The target was a bacterial UBP-type domain-containing protein.

Target sequence: MEDKNTYCEHLAGDQFKTTRTKVCEECVKTGSTWNHLRLCQTCGTVLCCNASPNRHAQKHFEATGHPVVTSILPKPWSKFAWCYVDKVKRLLKQSNNSNINKPKKENL

Starting nanobody, numbered sequentially along the chain: QVQLVETGGGLVQPGGSLRLSCTASGYADEFTIMNWVRQAPGKGLEWLSGIVAFDNDTYYVDSVKGRFTISRDNAKNTLYLQMNSLQPDDTAVYFCARAELTDDIEYRIAYWGQGTQVTVSS

Folding the sequences together gives this model.
């Protein structure tokens, strides 16, 4: 578990991309399956997590150096960001059925 | 080692109330989610409610929203489910469940209690 006092510049911002993509973009090329998904915060590619057979998000980091992904997870799981470079994770606030319009933290 | 022990189940008449408790051992971090899940006779598991252990944000399935309230007492490391306006279709075994973000950066329910029976019948 990362020390909560660990600073990571890659995670310092309040702007995180979102997506409507619900597939691993690499797995679909081969008909492979995935468990959960990650969204690359540099290029917007959606890729499978490390619990998936292919671990495409990890491989994408290894190939590109893009440091940050965010989770794409069903309820009740919390949304998080992960930095591969600094090995730090950050909890992202999840909308609690506030219906709306809850944009990212920058609107607070 | 994390252990979860539920109490507070029992027999109650329709319209009645019960408060379930789940005593947990072990330290929770900011990623820990404590959950109530139930299993009605012959049915699968149904997630009901969750509370993020660190900041107490709460979540509910629509079917129990307004009737059930999840809460925690941090000093006692105890999770609660207040259940009001109970009806026969709330009859189930109720489980406390702890979800964690694991070393492979994946959310899983890592620990389950043994469950407590709630029966709603006249």
């Amino acid at each position: 578990m990362e020390d909560k006092n660990t600073y990571c510049e890659h995670l310092a911002g309040d702007q995180f991309k979102t997506t409507r993509t619900k597939v691993c973009e690499e797995c679909v090329k081969t008909g492979s399956t995935w468990n959960h998904l990650r969204l690359c915060q540099t290029c917007g590619t959606v890729l499978c997590c490390n619990a998936s057979p292919n671990r495409h998000a990890q491989k994408h980091f290894e190939a590109t150096g893009h440091p940050v992904v965010t989770s794409i997870l069903p309820k009740p799981w919390s949304k998080f960001a992960w930095c591969y470079v600094d090995k730090v994770k950050r909890l992202l606030k999840q909308s609690n059925n506030s219906n709306i319009n809850k944009p990212k933290k920058e609107n607070l | 080692q994390v252990q979860l022990v539920e109490t507070g189940g029992g027999l109650v008449q329709p319209g009645g109330s019960l408060r379930l408790s789940c005593t947990a051992s072990g330290y929770a971090d900011e990623f820990t989610i404590m959950n109530w899940v139930r299993q009605a006779p012959g049915k699968g598991l149904e997630w009901l409610s969750g509370i993020v252990a660190f900041d107490n944000d709460t979540y509910y399935v629509d079917s129990v929203k307004g009737r059930f309230t999840i809460s925690r007492d941090n000093a006692k490391n105890t999770l609660y489910l207040q259940m009001n306006s109970l009806q026969p279709d709330d009859t189930a075994v109720y489980f406390c469940a702890r979800a964690e973000l694991t070393d492979d950066i994946e959310y899983r329910i890592a620990y389950w209690g043994q469950g407590t029976q709630v029966t709603v019948s006249s």

All structures and outcomes here are computed predictions, and none has been tested experimentally.

## Step 1: positions 54, 59 and 105

With F54H, Y59W and I105P, the binder ranked better than the starting design. In CDR2, Tyr59 had only grazed the target's Gln94, whereas Trp59 packed against target Pro76, a good partner for a broad aromatic ring. Position 54 made no lasting contact with either side chain.

In CDR3, Pro105 kept isoleucine's backbone hydrogen bond to target Arg38 and its packing against target Phe80 and Trp82. Nearby, binder Leu101 gained a backbone hydrogen bond and Asp103 a salt bridge, both to target Lys89, while binder Asp104 gained a hydrogen bond to target Asn50. Proline may have steadied the loop, although no single change could be credited. This variant became the reference, the design to beat.

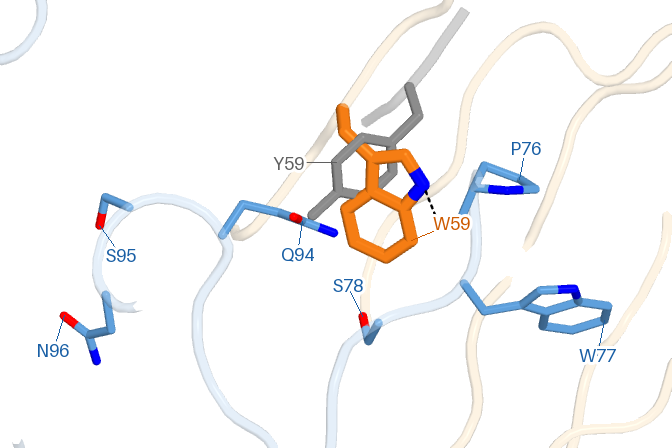
Y59W near target Pro76 and Gln94, with the old side chain in gray, the new one in orange and target residues in blue. These views use one predicted model apiece and draw its polar contacts as dashes; the discussion ignores those that don't recur across predictions.

## Step 2: positions 99 and 101

A99Y and L101Y scored far below the reference. The binder's Ala99 had rested against target Trp77, and its Leu101 against target Phe80 and Lys89. With two tyrosines there, the binder could not be placed reliably, perhaps because one or both sites lacked room for a ring.

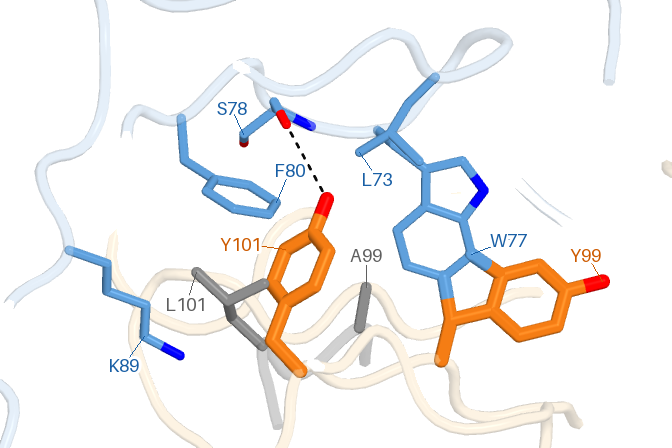
A99Y and L101Y beside target Trp77, Phe80 and Lys89.

## Step 3: positions 59 and 106

Pairing W59Y with E106P ranked far worse and left the binding mode uncertain. Binder Glu106 had formed a salt bridge with target Arg38 and a hydrogen bond with target His36, neither of which a proline side chain can supply. The binder also gave up the tryptophan that met target Pro76, but Tyr59 had been tolerated at the start, making E106P the likelier cause.

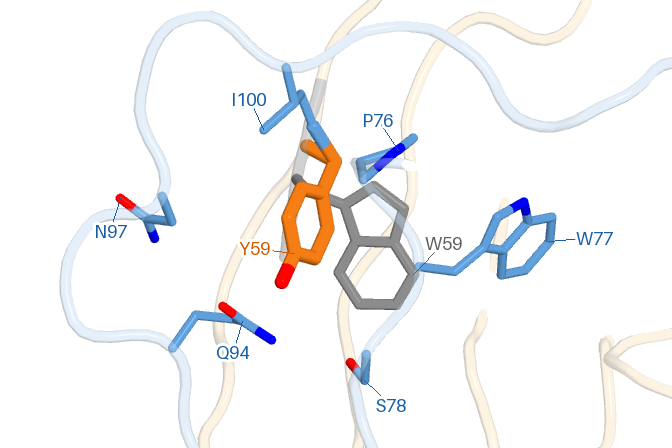
W59Y near target Pro76, Trp77 and Gln94.

## Step 4: positions 52 and 59

The variant carrying V52N and W59H was expected to be a stronger binder than the reference. Its His59 retained the contact with target Pro76 and also reached the adjacent Lys75. Binder Val52 had brushed target Ser78 and Leu91, while the more polar Asn52 brushed only the serine. The pose shifted, and binder Tyr107 regained a contact with target Leu73 lost in step 1. The smaller ring at position 59 may have allowed a better fit. Both changes entered the reference.

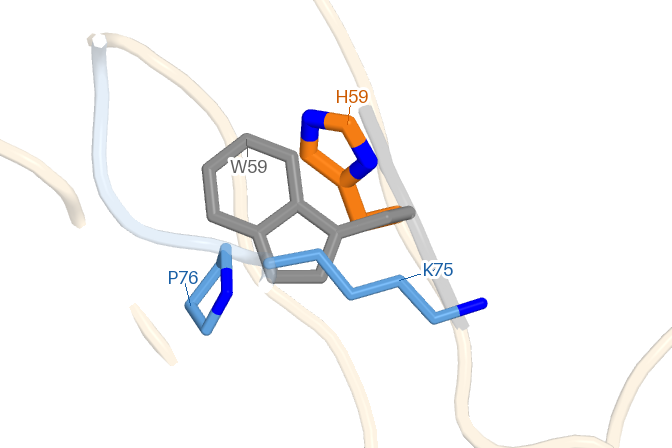
W59H beside target Lys75 and Pro76, with the old binder overlaid on the new pose.

## Step 5: positions 101, 106 and 107

Together, L101H, E106F and Y107N ranked far worse, and no dependable complex emerged. Binder Tyr107 had lain against the target's Leu73, Trp77, Ser78 and Phe80, a mostly hydrophobic patch that a small amide would cover poorly. The changes also removed the charge facing target Arg38 and made binder position 101 more polar, so any of them could have contributed.

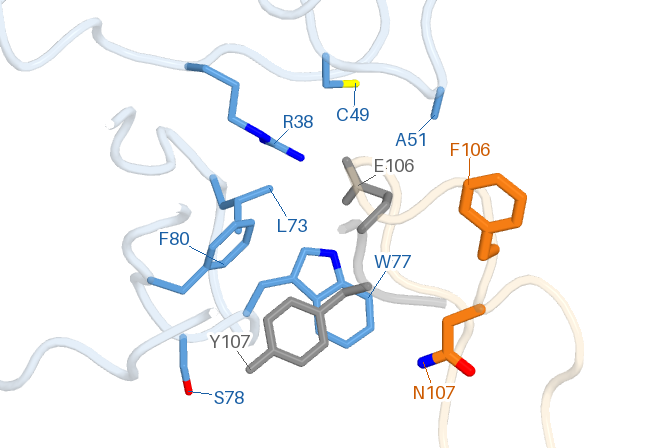
E106F and Y107N overlaid on the earlier pose, near target Arg38, Leu73, Trp77 and Phe80.

## Step 6: positions 102 and 107

T102V with Y107L scored far below the reference. Binder Leu107 still reached target Leu73 and Trp77 but missed Ser78 and Phe80, suggesting that a hydrophobic side chain needed the ring's breadth to span this patch. Binder Val102 lacked threonine's backbone hydrogen bond to target Lys89, and that lysine also lost its polar links to binder Leu101 and Asp103.

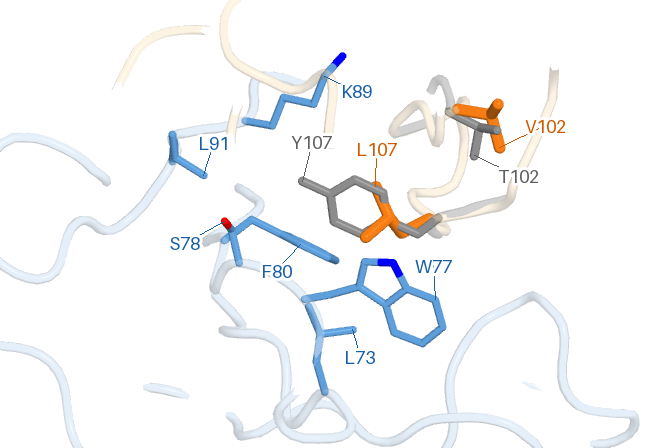
Y107L and T102V with target Leu73, Trp77, Ser78, Phe80 and Lys89.

## Step 7: positions 103 and 107

A far weaker binder was predicted for D103V with Y107N, and its placement was unreliable. Valine could not replace binder Asp103 in the salt bridge to target Lys89, and the ring that covered target Trp77 and Phe80 was gone again. The two effects could not be separated.

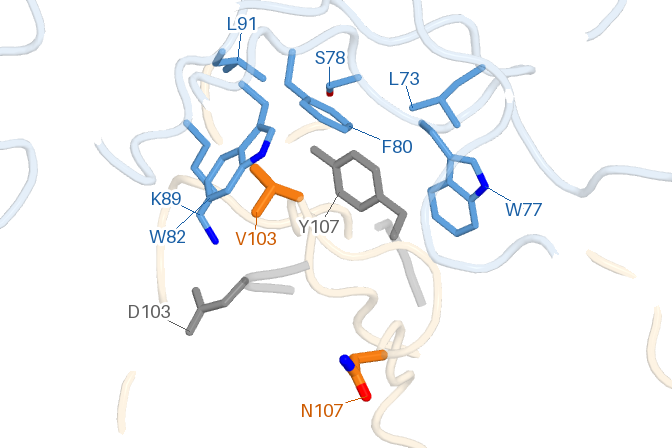
Y107N and D103V superposed on the earlier pose, near target Trp77, Phe80 and Lys89.

## Step 8: positions 99, 104 and 105

Three glycines, A99G, D104G and P105G, made the design rank far worse. Binder position 99 lost target Trp77, position 104 kept only a faint touch on target Asn50, and position 105 lost target Phe80 and Trp82, although its backbone bond to target Arg38 survived. Two polar links to target Lys89 also disappeared. Glycine probably cost both packing surface and loop rigidity.

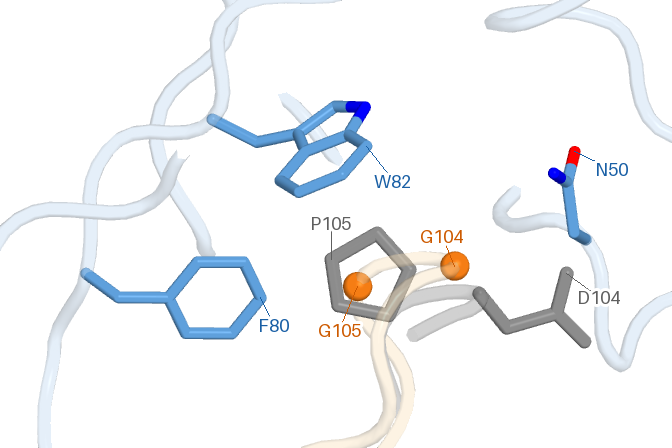
P105G and D104G beside target Asn50, Phe80 and Trp82.

## Step 9: positions 104 and 105

D104Y and P105M scored about level with the reference. Binder Met105 preserved proline's contacts and added packing against target Lys89, while binder Tyr104 gave up target Asn50 and only skimmed Arg38. In the shifted pose, binder residues 101 to 103 lost their polar links to Lys89, and binder Glu106 picked up target Ala51. Extra packing may have offset those losses. The reference was retained.

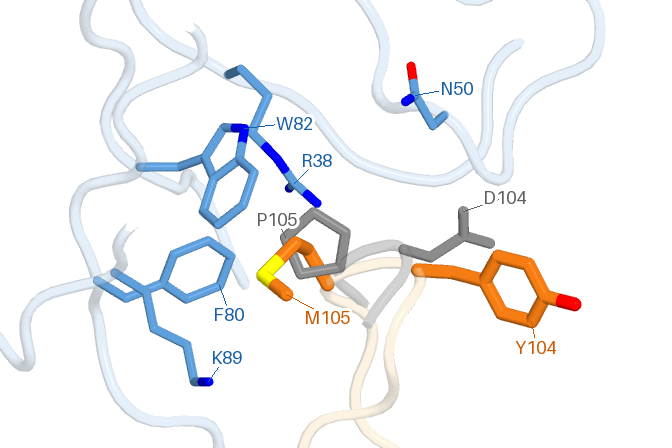
P105M and D104Y among target Arg38, Asn50, Phe80, Trp82 and Lys89.

## Step 10: positions 28 and 102

A28P and T102Y scored above the reference. Binder position 28 had no persistent target contact before or after, and Tyr102 had none either, giving up threonine's backbone hydrogen bond to target Lys89. The contacts therefore did not explain the gain. Both changes were carried forward.

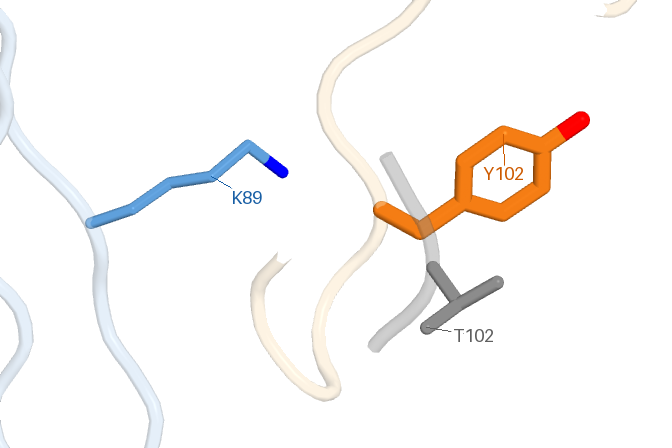
T102Y near target Lys89.

## Step 11: positions 33 and 52

With I33R and N52G, the design ranked far worse and had no trustworthy pose. In CDR1, Ile33 had packed against target Pro76 and Trp77, a nonpolar surface probably ill suited to a long, charged arginine. Binder Asn52 had made only slight contact with target Ser78, though glycine there could have loosened CDR2.

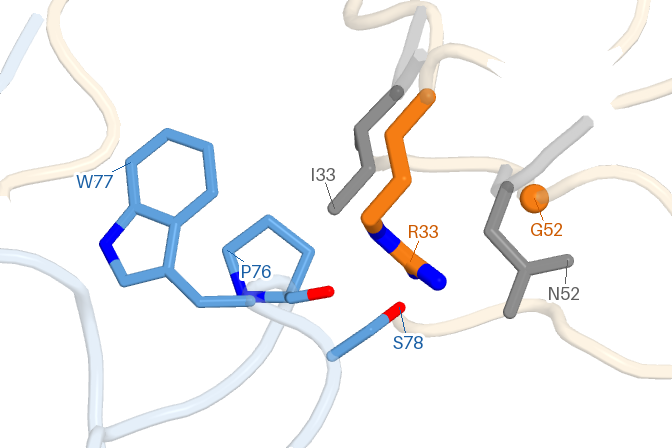
I33R and N52G overlaid on the earlier pose, beside target Pro76, Trp77 and Ser78.

## Step 12: positions 103 and 109

D103E and I109L scored far below the reference, leaving the complex poorly defined. Binder Asp103 had touched target Trp82 while pairing with Lys89, and binder Ile109 had packed against target Leu108. Both changes conserved chemical character, so side-chain length or branching may have mattered at one or both sites.

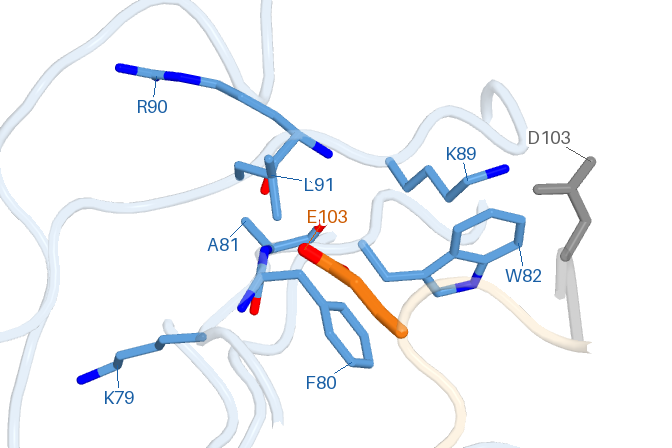
D103E superposed on the earlier pose, near target Trp82 and Lys89.

## Step 13: positions 59, 101 and 108

The combination of H59I, L101I and R108K was expected to be a much weaker binder. Its Ile59 held target Lys75 but lost Pro76, its Ile101 kept leucine's packing partners, and its Lys108 lost arginine's glancing contact with target Ala51. As the pose moved, target Pro76 also parted from binder Ile33, and the salt bridge to target Lys89 broke. Poorer coverage of that proline plausibly contributed.

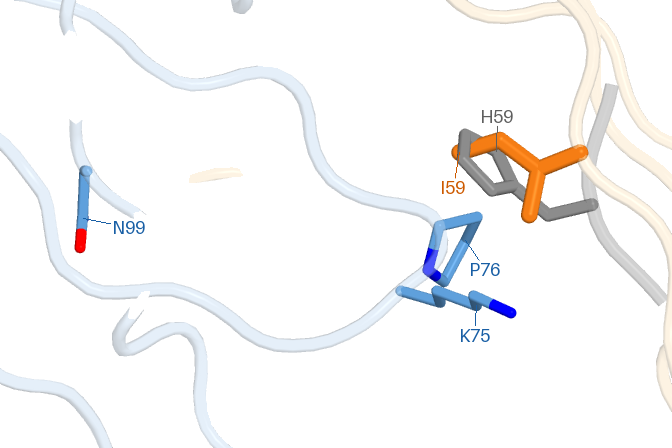
H59I beside target Lys75 and Pro76.

## Step 14: positions 52 and 59

N52L with H59Y ranked worse than the reference. Binder Leu52 found a hydrophobic partner in target Leu91, but binder Tyr59 only grazed target Pro76 and lost Lys75. The pose shifted, separating binder Glu30 from target Leu91 and binder Tyr107 from target Leu73. The new contact apparently did not repay these losses.

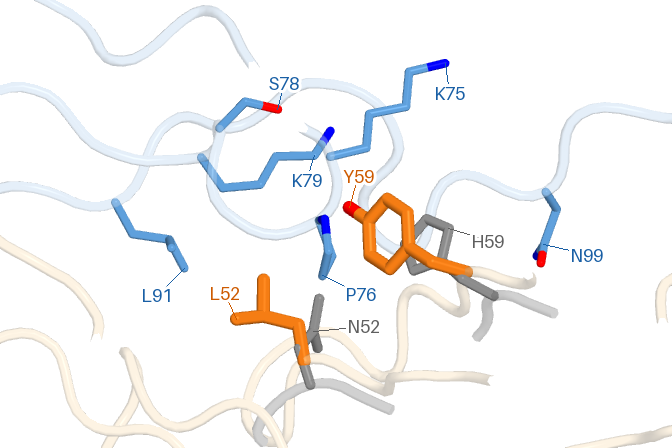
H59Y and N52L with target Lys75, Pro76, Ser78 and Leu91.

## Step 15: positions 30 and 103

E30Y and D103A scored far below the reference, with no credible binding mode. Binder Glu30 had rested against target Leu91, where tyrosine might have been too bulky. Alanine at binder position 103 removed the charge that paired with target Lys89. Either change could have been responsible.

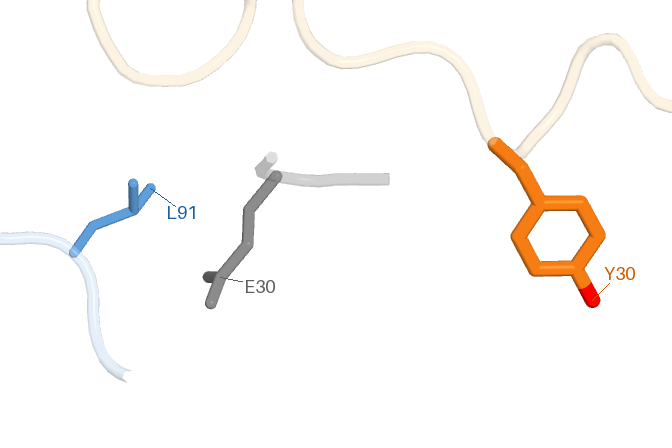
E30Y overlaid on the earlier pose, beside target Leu91.

## Step 16: positions 35 and 104

After N35W and D104T, the binder ranked far worse and could not be positioned with confidence. Its Asn35 had lain just within reach of target Pro76 and Trp77, so tryptophan may have crowded them. Its Asp104 had made a backbone hydrogen bond to target Asn50, in a loop whose shape a branched threonine could have disturbed.

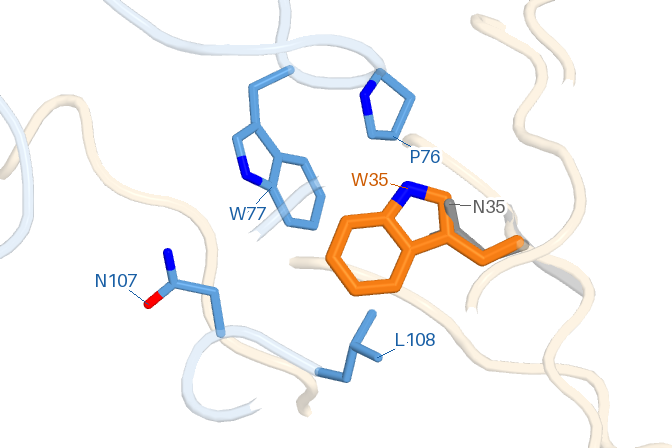
N35W superposed on the earlier pose, near target Pro76, Trp77 and Leu108.

## Step 17: positions 103, 106 and 108

D103E, E106D and R108K were predicted to give a far weaker binder. Its Asp106 still engaged target His36 and Arg38, though no longer Ala51, and its Lys108 made no stable contact. Binder Glu103 left target Trp82 and Lys89, merely brushing Met1. The shifted pose also lost the packing against target Lys75 and the hydrogen bond to target Asn50. Keeping every charge was evidently not enough to preserve the geometry.

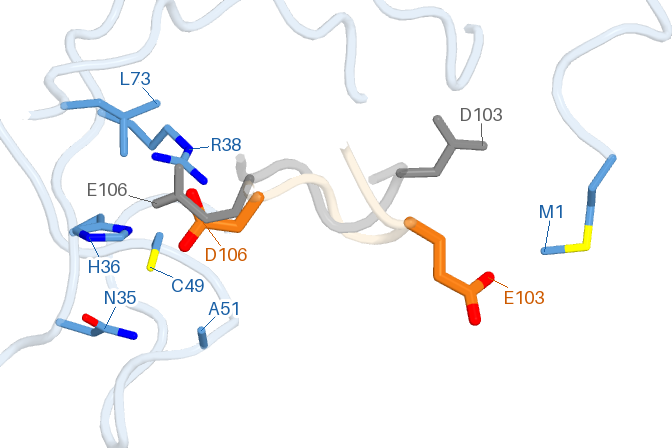
E106D and D103E with target Met1, His36, Arg38 and Ala51.

## The final design and its lessons

The best design was the reference from step 10, which ranked far better than the start and had a confidently predicted interface. It carried A28P, V52N, F54H, Y59H, T102Y and I105P.

Final sequence: QVQLVETGGGLVQPGGSLRLSCTASGYPDEFTIMNWVRQAPGKGLEWLSGINAHDNDTHYVDSVKGRFTISRDNAKNTLYLQMNSLQPDDTAVYFCARAELYDDPEYRIAYWGQGTQVTVSS

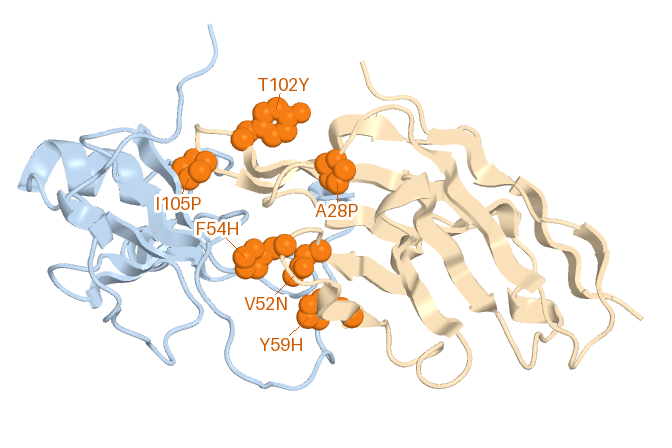
The final complex, with the target in pale blue, the binder in pale orange and side chains that differ from the start as orange spheres.

The predictions favored a CDR3 that covered the target's hydrophobic surface. That meant a small Ala99 against target Trp77, Leu101 against target Phe80, a nonpolar proline or methionine at position 105 against target Phe80 and Trp82, and a broad Tyr107 spanning target Leu73, Trp77, Ser78 and Phe80. Beside these, binder Glu106 paired with target Arg38 and binder Asp103 with target Lys89, although step 9 lost the latter bridge without a net penalty.

Outside CDR3, the favored binder held target Pro76 with Ile33, framework Trp47 and a compact His59, and met target Leu91 with Glu30, Phe31 and His54.

Because changes always came in groups, advice on single binder positions remains an inference. The predictions disfavored designs with large rings at 35, 99 or 101, a charge at 33, several glycines in CDR3 or no ring at 107, as well as those replacing Asp103 or Glu106, even with another acid.